# Substitutions in a nanobody against a probable phosphoglycerate mutase

Target, a probable phosphoglycerate mutase from Paracoccaceae: MAFEHPFYFLRHGRTEWNAKGVTQGQLDVKLDAVGYAQAMRAAEVMRDQPVSHIVASPLARARETAEILADAKGLKVILDDGLKECHLGEHQGKPHGPWLMEYWRGAYAPPGGETFAEFAARAWEAMKRAVARGPNTLIVAHGGLWLAAQTRVKVDPPLRRVPNALPLRVMPAADVWRHRALDKQRAAELLDDAGAPPV

Starting nanobody, numbered sequentially along its chain: QVQLVQSGGGLVQAGGSLRLSCAASVRISSFYIMGWYRQAPGKQRELVADIFRWGNTYYADSGKGRFTISRDNAKNTVYLQMNRLKPEDTAVYYCHAPPISGGGPDAWGQGTQVTVSS

Predicted complex (target, then binder):
């Protein structure tokens, strides 16, 4: 089922655990100093974009990123629990491992966590709710949601991972999401995604 | 329950080629991803290659440039073409598909032995 409106997608800014390769899931890790700078730059890049609503994951790293965008736009942040990152159970707080690639492929679910299929279903419905508010909604969430969407739509050009705090314009049509980076200086970061597993 | 039936494999000399096949009991277009794993004696199972519903592919470094994953929707089959095989490619190879609708277990093929002699 296609989305009816164009929207923006923004993965939260960097955290210390992104930098160290530590599994976050639904642990409430905050932005690091680089992550704040990234969010400030995203706000500048999006200065002239006609954002109508900001809908965000309530997890601190995403909420803090969204608040920076909201302050710049004079908007409020609308929270939706369905936009949370996947719950990775007993692996949360531990280094990434080979199991993570199996998770995204549906071959393994951490004890106490969500299966990828369960996560993908709720994430899809939450993104639909956000975009149904009208054109130009900004979703501020996590990298897992971008991969989860690909169980239902083709992204064009191909992009499995979204860099921290790189705003994307997304234009849905049928079962395809066409997208582009709004930050010209960072657009090349989307080209290094060939085959890498998501985080 | 989804069934994945594998064929192909066997013994080949280093430098040779093999093609593995994996036929599904349901339409393979129902899966957002299908893939191949392998397990060598005494080692953990590792991903070899994936193919997504939309046609994009992923290859682990161990086979990148030598292995090609493909599919034929009409034959309901996913393939792994393995070229320039090395003795370290010796393993049991498994095809895999996730649950279709988020319920039930994922599906694994029965396994196919590949042995590469030097």
């Amino acid at each position: 089922m296609a989305f009816e409106h164009p929207f923006y997608f923004l993965r939260h800014g960097r955290t210390e655990w992104n930098a160290k390769g530590v599994t976050q899931g639904q642990l409430d890790v905050k932005l690091d100093a680089v992550g704040y700078a990234q969010a400030m730059r995203a706000a500048e890049v999006m200065r002239d974009q006609p954002v109508s609503h900001i809908v965000a994951s309530p997890l601190a790293r995403a909420r803090e990123t969204a608040e920076i965008l909201a302050d710049a736009k004079g908007l409020k942040v609308i929270l939706d629990d369905g936009l949370k990152e996947c719950h990775l159970g007993e692996h949360q707080g531990k280094p990434h491992g080979p199991w993570l690639m199996e998770y995204w492929r549906g071959a393994y679910a951490p004890p106490g966590g969500e299966t990828f299929a369960e996560f993908a279903a709720r994430a899809w419905e939450a993104m639909k709710r956000a975009v149904a508010r009208g054109p130009n909604t900004l979703i501020v969430a996590h990298g897992g949601l971008w991969l989860a969407a690909q169980t239902r739509v083709k992204v064009d050009p191909p992009l499995r991972r979204v860099p921290n705090a790189l705003p994307l314009r997304v234009m849905p049509a049928a079962d395809v999401w066409r997208h582009r980076a709004l930050d010209k200086q960072r657009a090349a970061e989307l080209l290094d995604d060939a085959g890498a597993p998501p985080v | 329950q989804v069934q994945l039936v594998q064929s192909g494999g066997g013994l080949v000399q280093a430098g040779g080629s093999l093609r593995l096949s994996c036929a599904a009991s349901v339409r393979i277009s129902s899966f957002y991803i299908m893939g191949w794993y392998r397990q060598a004696p005494g080692k953990q199972r590792e991903l070899v290659a994936d193919i997504f519903r939309w046609g994009n592919t992923y290859y682990a470094d161990s086979g990148k440039g030598r292995f090609t994953i493909s599919r034929d929707n009409a034959k309901n089959t996913v393939y792994l073409q393995m070229n320039r095989l090395k003795p370290e490619d010796t393993a049991v190879y498994y095809c895999h598909a996730p649950p279709i609708s988020g319920g039930g277990p994922d599906a694994w093929g029965q396994g196919t032995q590949v042995t590469v002699s030097s």

All structures and binding effects here are model predictions, and experiments might show otherwise.

## Design 1: Asp50Trp

The model suggested that Asp50Trp, in the binder's CDR2, left affinity lower than before. A small acid became a bulky aromatic, but neither version was placed reliably on the target, so contacts could not explain the loss. The starting sequence remained the working design.

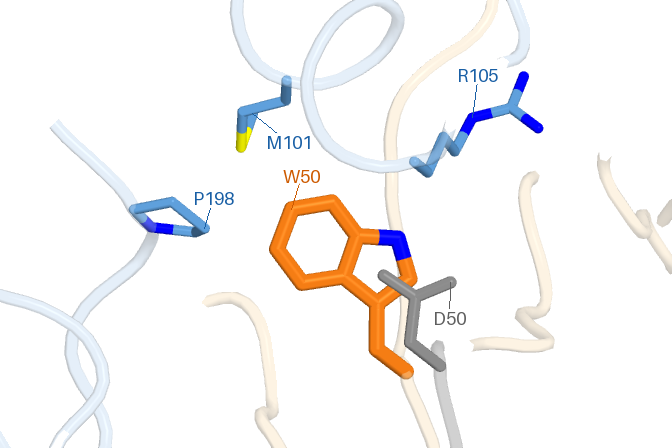
Asp50Trp, with the old side chain gray, the new one orange, and target Met101, Arg105 and Pro198 blue. Here and below, any dashes link polar atoms that lie close in one sampled model; the text counts only contacts that most of the models share.

## Design 2: Tyr32Asn and Asp50Asn

Tyr32Asn in CDR1 was tried with Asp50Asn, and predicted binding dropped. The pair removed an aromatic ring and a negative charge, though with no dependable pose the cause stayed unclear. Neither was kept.

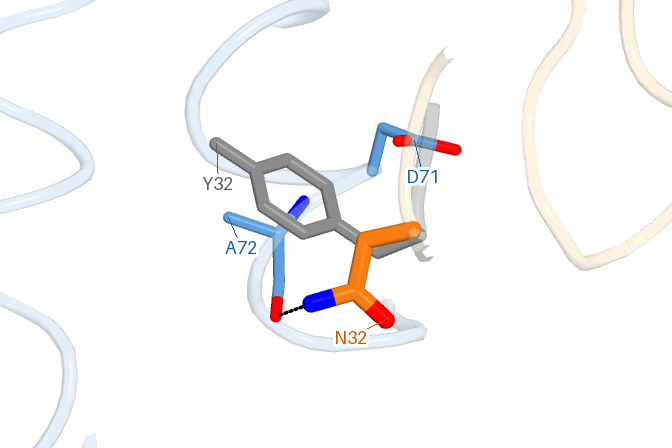
Tyr32Asn with target Asp71 and Ala72, the old binder overlaid on the new pose.

## Design 3: Asp106Gly

Asp106Gly, in CDR3, was a predicted winner by a wide margin. The nanobody now took a well-defined position on the target, although the new glycine made no lasting contact itself. Removing the side chain may have relieved crowding or let the loop bend into a better shape. This became the working design.

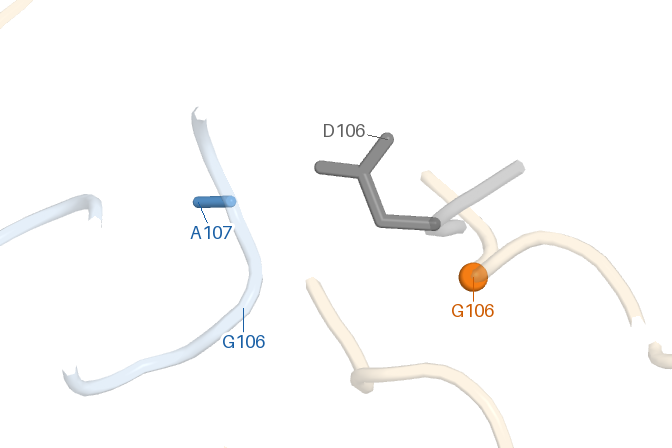
The binder's Asp106Gly with target Gly106 and Ala107.

## Design 4: His96Arg

According to the model, His96Arg in CDR3 left affinity far lower. The histidine had rested against target Gly106 and Ala107, whereas the arginine version had no reliable pose. A compact ring probably suited these small loop residues better than a long, charged chain. The binder kept His96.

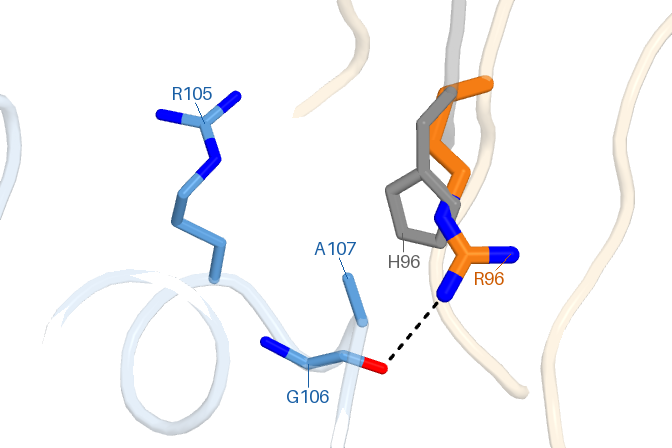
His96Arg with target Arg105, Gly106 and Ala107.

## Design 5: Phe52Trp

With Phe52Trp in CDR2, modelled binding held about steady. Phenylalanine had touched target Gln150 and Arg160; the larger ring kept Gln150 and exchanged Arg160 for Leu147.

Elsewhere, binder Tyr32 gained a hydrogen bond to the target's Gly106 backbone, binder Tyr37 gained one to target Glu102, and binder Trp54 met target Arg152. However, binder Asp50, Tyr58 and Trp108 lost their packing against target Arg105, Met101 and Ala107, respectively. The changes seemed to cancel, and the working design kept Phe52.

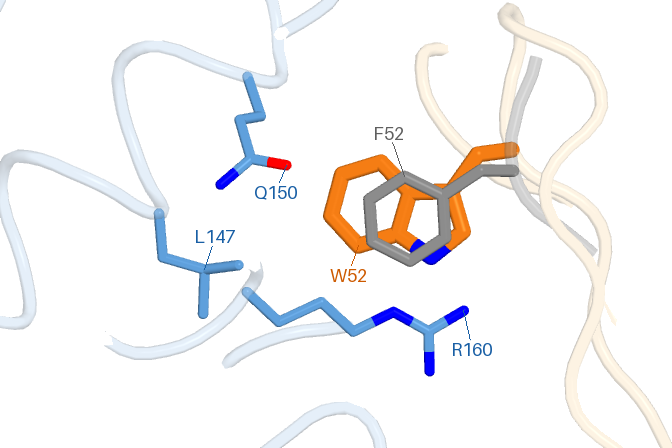
Phe52Trp with target Leu147, Gln150 and Arg160.

## Design 6: Asp50Met and Thr57Glu

The CDR2 pair Asp50Met and Thr57Glu was a heavy loser for predicted binding. Binder Asp50 had formed salt bridges with target Arg105 and Arg160, while binder Thr57 had only grazed target Arg160 and Gly195. Afterwards the pose was uncertain. Neutral methionine cannot form salt bridges, which offered a likely explanation, but the glutamate could also have contributed. Both were discarded.

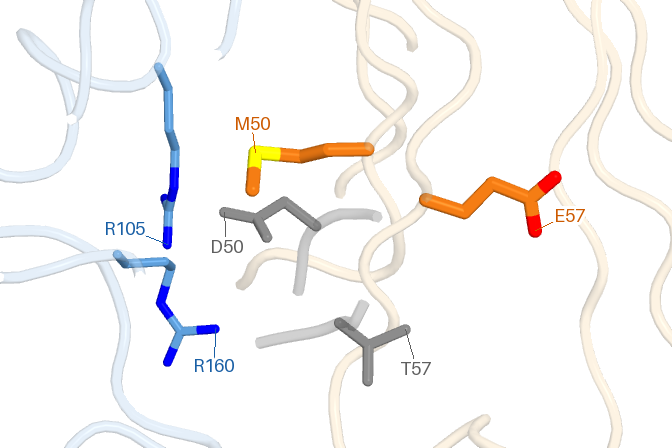
Asp50Met and Thr57Glu with target Arg105 and Arg160.

## Design 7: Pro105Asp

The model indicated that Pro105Asp, in CDR3, raised affinity. Proline had made no stable contact, but aspartate lay against target Ala107 and hydrogen-bonded to the backbone of target Ala109. Binder Trp54 also gained contact with target Arg152, and binder Pro99 with target Gly106.

Unlike a proline ring, a carboxylate can accept a hydrogen bond from an exposed backbone NH, which plausibly helped secure CDR3. The substitution joined Asp106Gly in the working design.

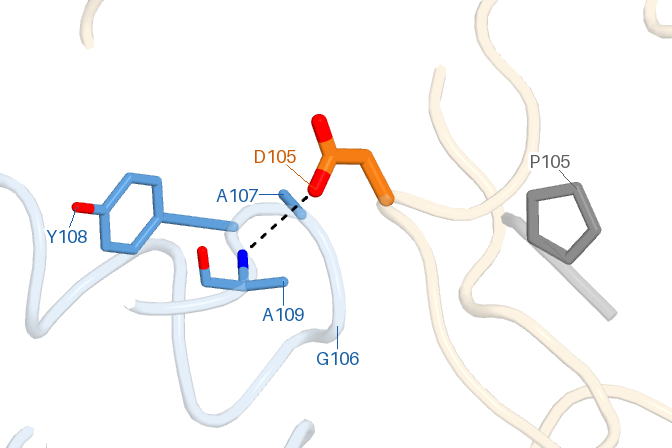
Pro105Asp with target Gly106, Ala107, Tyr108 and Ala109, the old binder overlaid on the new pose.

## Design 8: Ser101Gly

Ser101Gly was tried in CDR3, and computed binding stayed about level. Neither residue engaged the target consistently, so the serine hydroxyl apparently contributed little. The working design retained serine.

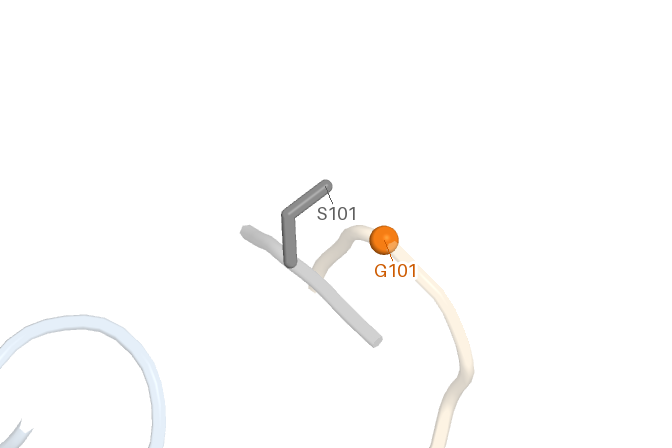
Ser101Gly, with no target residue near enough to draw.

## Design 9: Arg53Lys and Ile100Phe

Arg53Lys in CDR2 with Ile100Phe in CDR3 was a predicted loser. The arginine had hydrogen-bonded to the backbone of target Thr151, while the shorter lysine found no regular partner. Binder position 100 had no lasting contact before or after.

Binder His96 and Pro99 also lost their packing against target Gly106, as did binder Asp105 against target Ala107. This suggested a shift in CDR3, though it could not be assigned to either substitution. The pair was set aside.

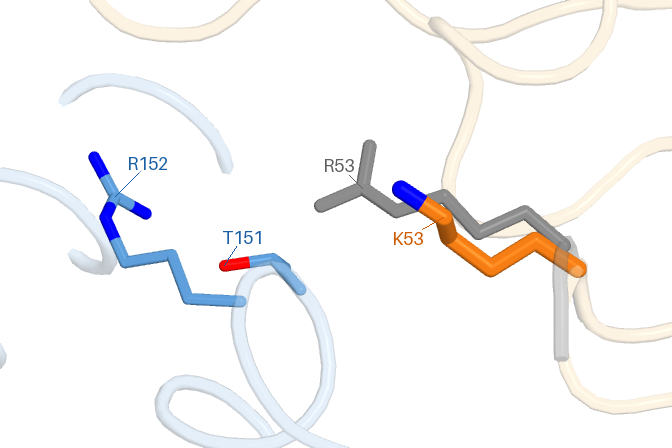
Arg53Lys with target Thr151 and Arg152.

## Design 10: Pro99Asp and Ile100Phe

The model put affinity far lower with Pro99Asp and Ile100Phe together. Binder Pro99 had leaned on target Gly106, while binder Ile100 had no consistent partner, and the variant could not be placed with confidence. Removing a rigid proline while adding a bulky neighbor may have reshaped CDR3. The working design was unchanged.

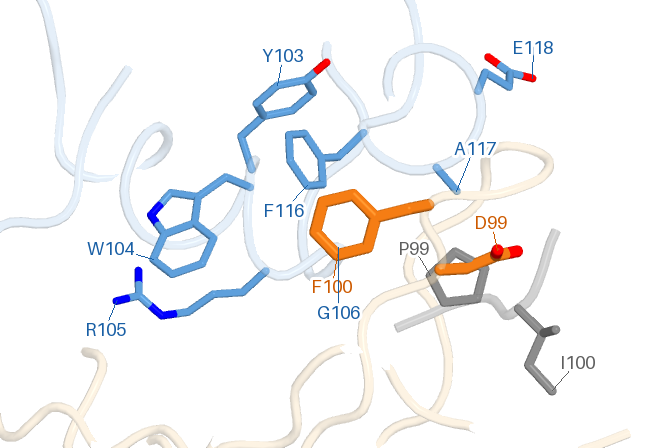
Pro99Asp and Ile100Phe overlaid on the earlier pose, with target residues including Trp104, Gly106, Phe116 and Ala117.

## Design 11: Arg53Lys and Pro99Asp

When Arg53Lys was tried with Pro99Asp, predicted binding rose. The lysine again lacked arginine's hydrogen bond to target Thr151, and the aspartate merely brushed target Ala117 where proline had contacted target Gly106. Binder Asp105, however, gained packing against target Tyr108, perhaps because the loop settled differently. These contacts explained the gain only in part.

Each substitution had fared poorly alongside Ile100Phe, which cast suspicion on the phenylalanine, but none of the three was tested alone. Arg53Lys and Pro99Asp entered the working design together.

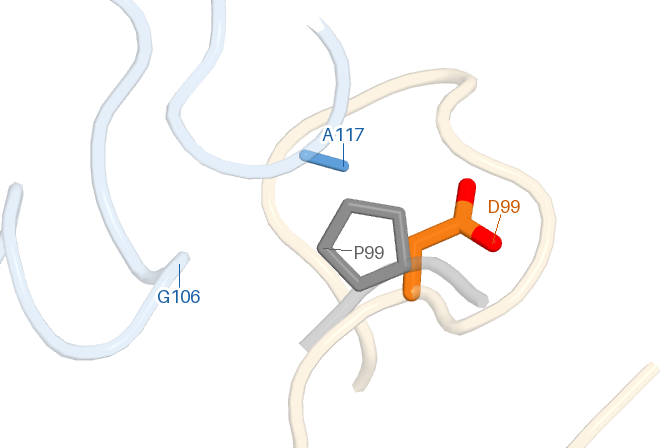
Pro99Asp with target Gly106 and Ala117.

## Design 12: Tyr58Leu

Tyr58Leu, in CDR2, came out a loser for modelled binding. Tyrosine had spanned target Met101, Asp193, Ala194 and Gly195, whereas leucine reached only target Arg160. Binder Asp50 lost its salt bridge to that arginine, and binder Phe52 and Asn56 lost their packing against target Gln150 and Pro158, respectively. The broad ring probably both covered the surface and helped position its neighbors, and it was retained.

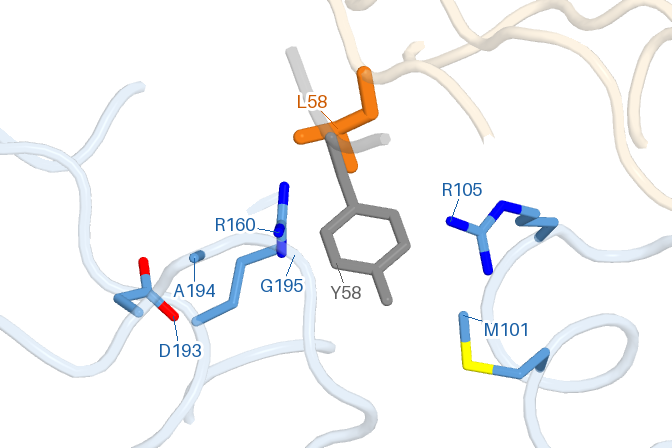
Tyr58Leu with target Met101, Arg105, Arg160, Asp193, Ala194 and Gly195.

## Design 13: Gly106Gln

The model suggested that Gly106Gln in the binder lowered affinity. Glycine had only skimmed the target's own Gly106, while glutamine pressed against target Ala107 and hydrogen-bonded to its backbone. Further hydrogen bonds to the target backbone appeared, from binder Tyr32 to Trp104 and Gly106, and from binder Trp54 to Gln150.

In exchange, binder His96 lost its hydrogen bond and packing with target Gly106, and binder Tyr58 lost contact with target Ala194. The new bonds apparently did not make up for disturbing the existing fit. Glycine stayed, having outperformed both aspartate and glutamine here.

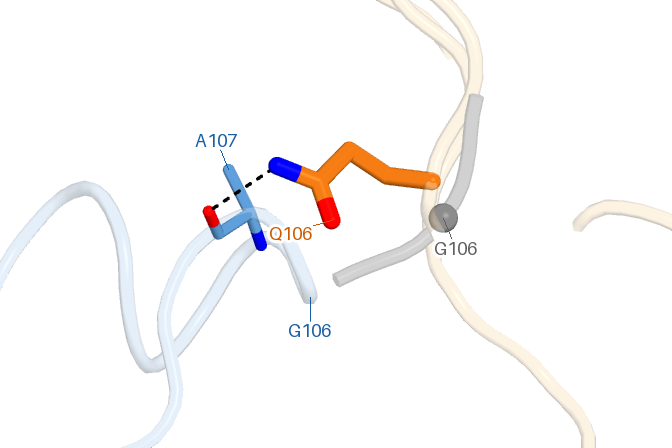
The binder's Gly106Gln with target Gly106 and Ala107.

## Design 14: Tyr32Asp

Tyr32Asp was tried, and binding fell sharply in the model. The tyrosine had sat against target Phe116 and Thr151, and with aspartate no trustworthy pose emerged. A short, charged group is costly to bury and was probably a poor replacement for a ring beside phenylalanine. The binder kept Tyr32.

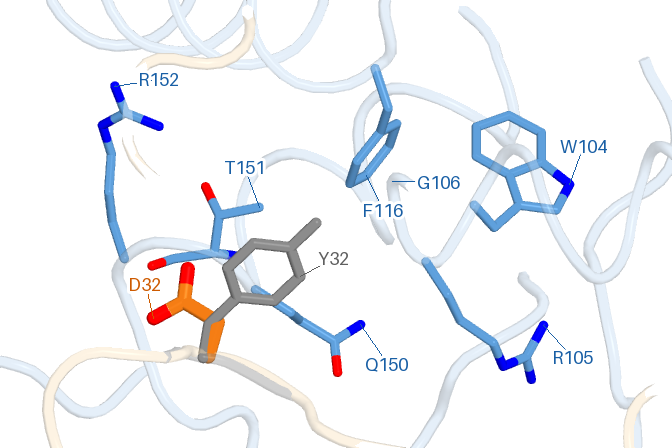
Tyr32Asp overlaid on the earlier pose, with target residues including Trp104, Phe116 and Thr151.

## Design 15: Asp50Gln and Gly104Asn

Asp50Gln, paired with Gly104Asn in CDR3, was a predicted loser by a large margin. The nanobody adopted a different pose, in which glutamine had no stable contact to replace the salt bridges with target Arg105 and Arg160. Binder position 104, previously in faint contact with target Gly106, made a backbone hydrogen bond with target Arg14. Losing either the charge or glycine's flexibility could have caused the move. Neither substitution was kept.

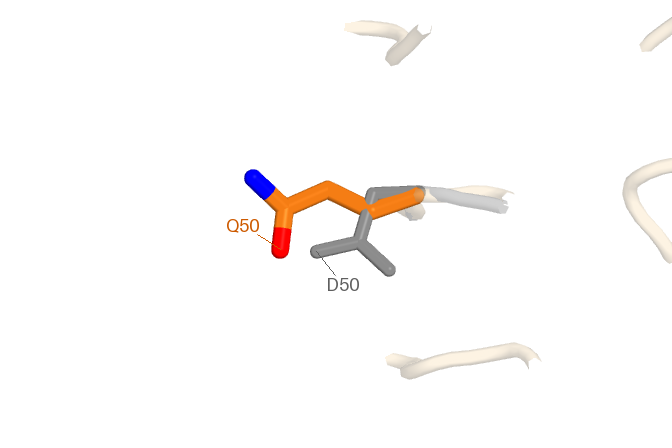
Asp50Gln, with the old binder overlaid on the new pose and no target residue near enough to draw.

## Design 16: Pro98Glu

The model indicated that Pro98Glu, in CDR3, left affinity far lower. Proline had only lightly touched target Arg105 and Gly106, yet the glutamate version had no well-defined pose. Such slight contacts did not explain the loss; proline may instead have held the loop in shape. The substitution was discarded.

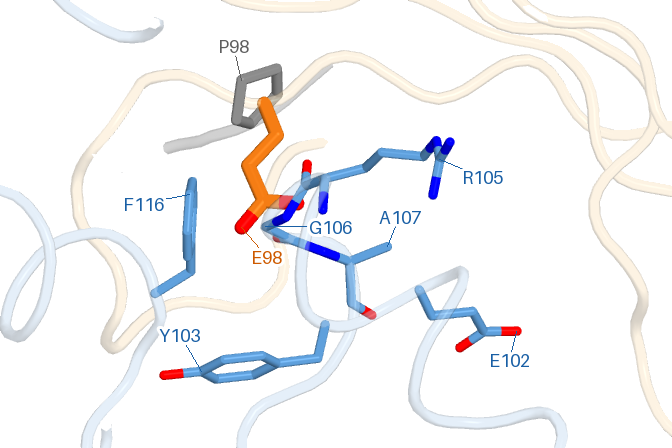
Pro98Glu overlaid on the earlier pose, with target residues including Glu102, Arg105, Gly106 and Phe116.

## The final design

The best design carried Arg53Lys, Pro99Asp, Pro105Asp and Asp106Gly. It had a confidently modelled interface and was predicted to bind far better than the starting nanobody.

Final sequence: QVQLVQSGGGLVQAGGSLRLSCAASVRISSFYIMGWYRQAPGKQRELVADIFKWGNTYYADSGKGRFTISRDNAKNTVYLQMNRLKPEDTAVYYCHAPDISGGGDGAWGQGTQVTVSS

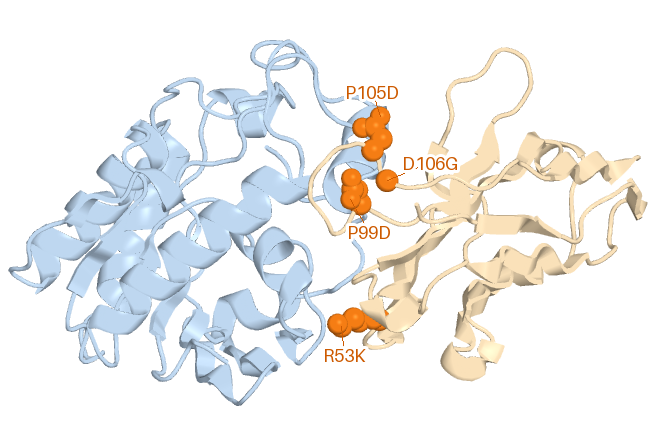
The final complex, with the target pale blue, the binder pale orange, and side chains that differ from the start as orange spheres.

## What the predictions favored

In CDR2, the predictions favored an acid at binder position 50, pairing with target Arg105 and Arg160. Every design that replaced it did worse, although most carried a second substitution. Aromatic binder residues supplied the nearby packing: Phe52 against target Gln150 and Arg160, Trp54 against target Gln150 and Arg152 to Lys154, and Tyr58 against target Met101 and Asp193 to Gly195. Tryptophan served about equally at binder position 52. In CDR1, Tyr32 provided a ring beside target Phe116.

In CDR3, the favored residues were His96 and Asp105, which hydrogen-bonded to the backbone of the target's Gly106 to Ala109 loop. Binder Pro98 and Gly106 seemed to support them through loop shape, and Asp99 was favored in combination with CDR2's Lys53. The framework added contacts that were never varied: binder Tyr37 and Arg45 with target Glu102, binder Leu47 with target Met101 and Arg105, and binder Trp108 with target Ala107.

On the binder, the predictions argued against neutralizing position 50, removing the rings at 32 or 58, and placing arginine at 96, glutamate at 98, aspartate or glutamine at 106, or, less certainly, phenylalanine at 100.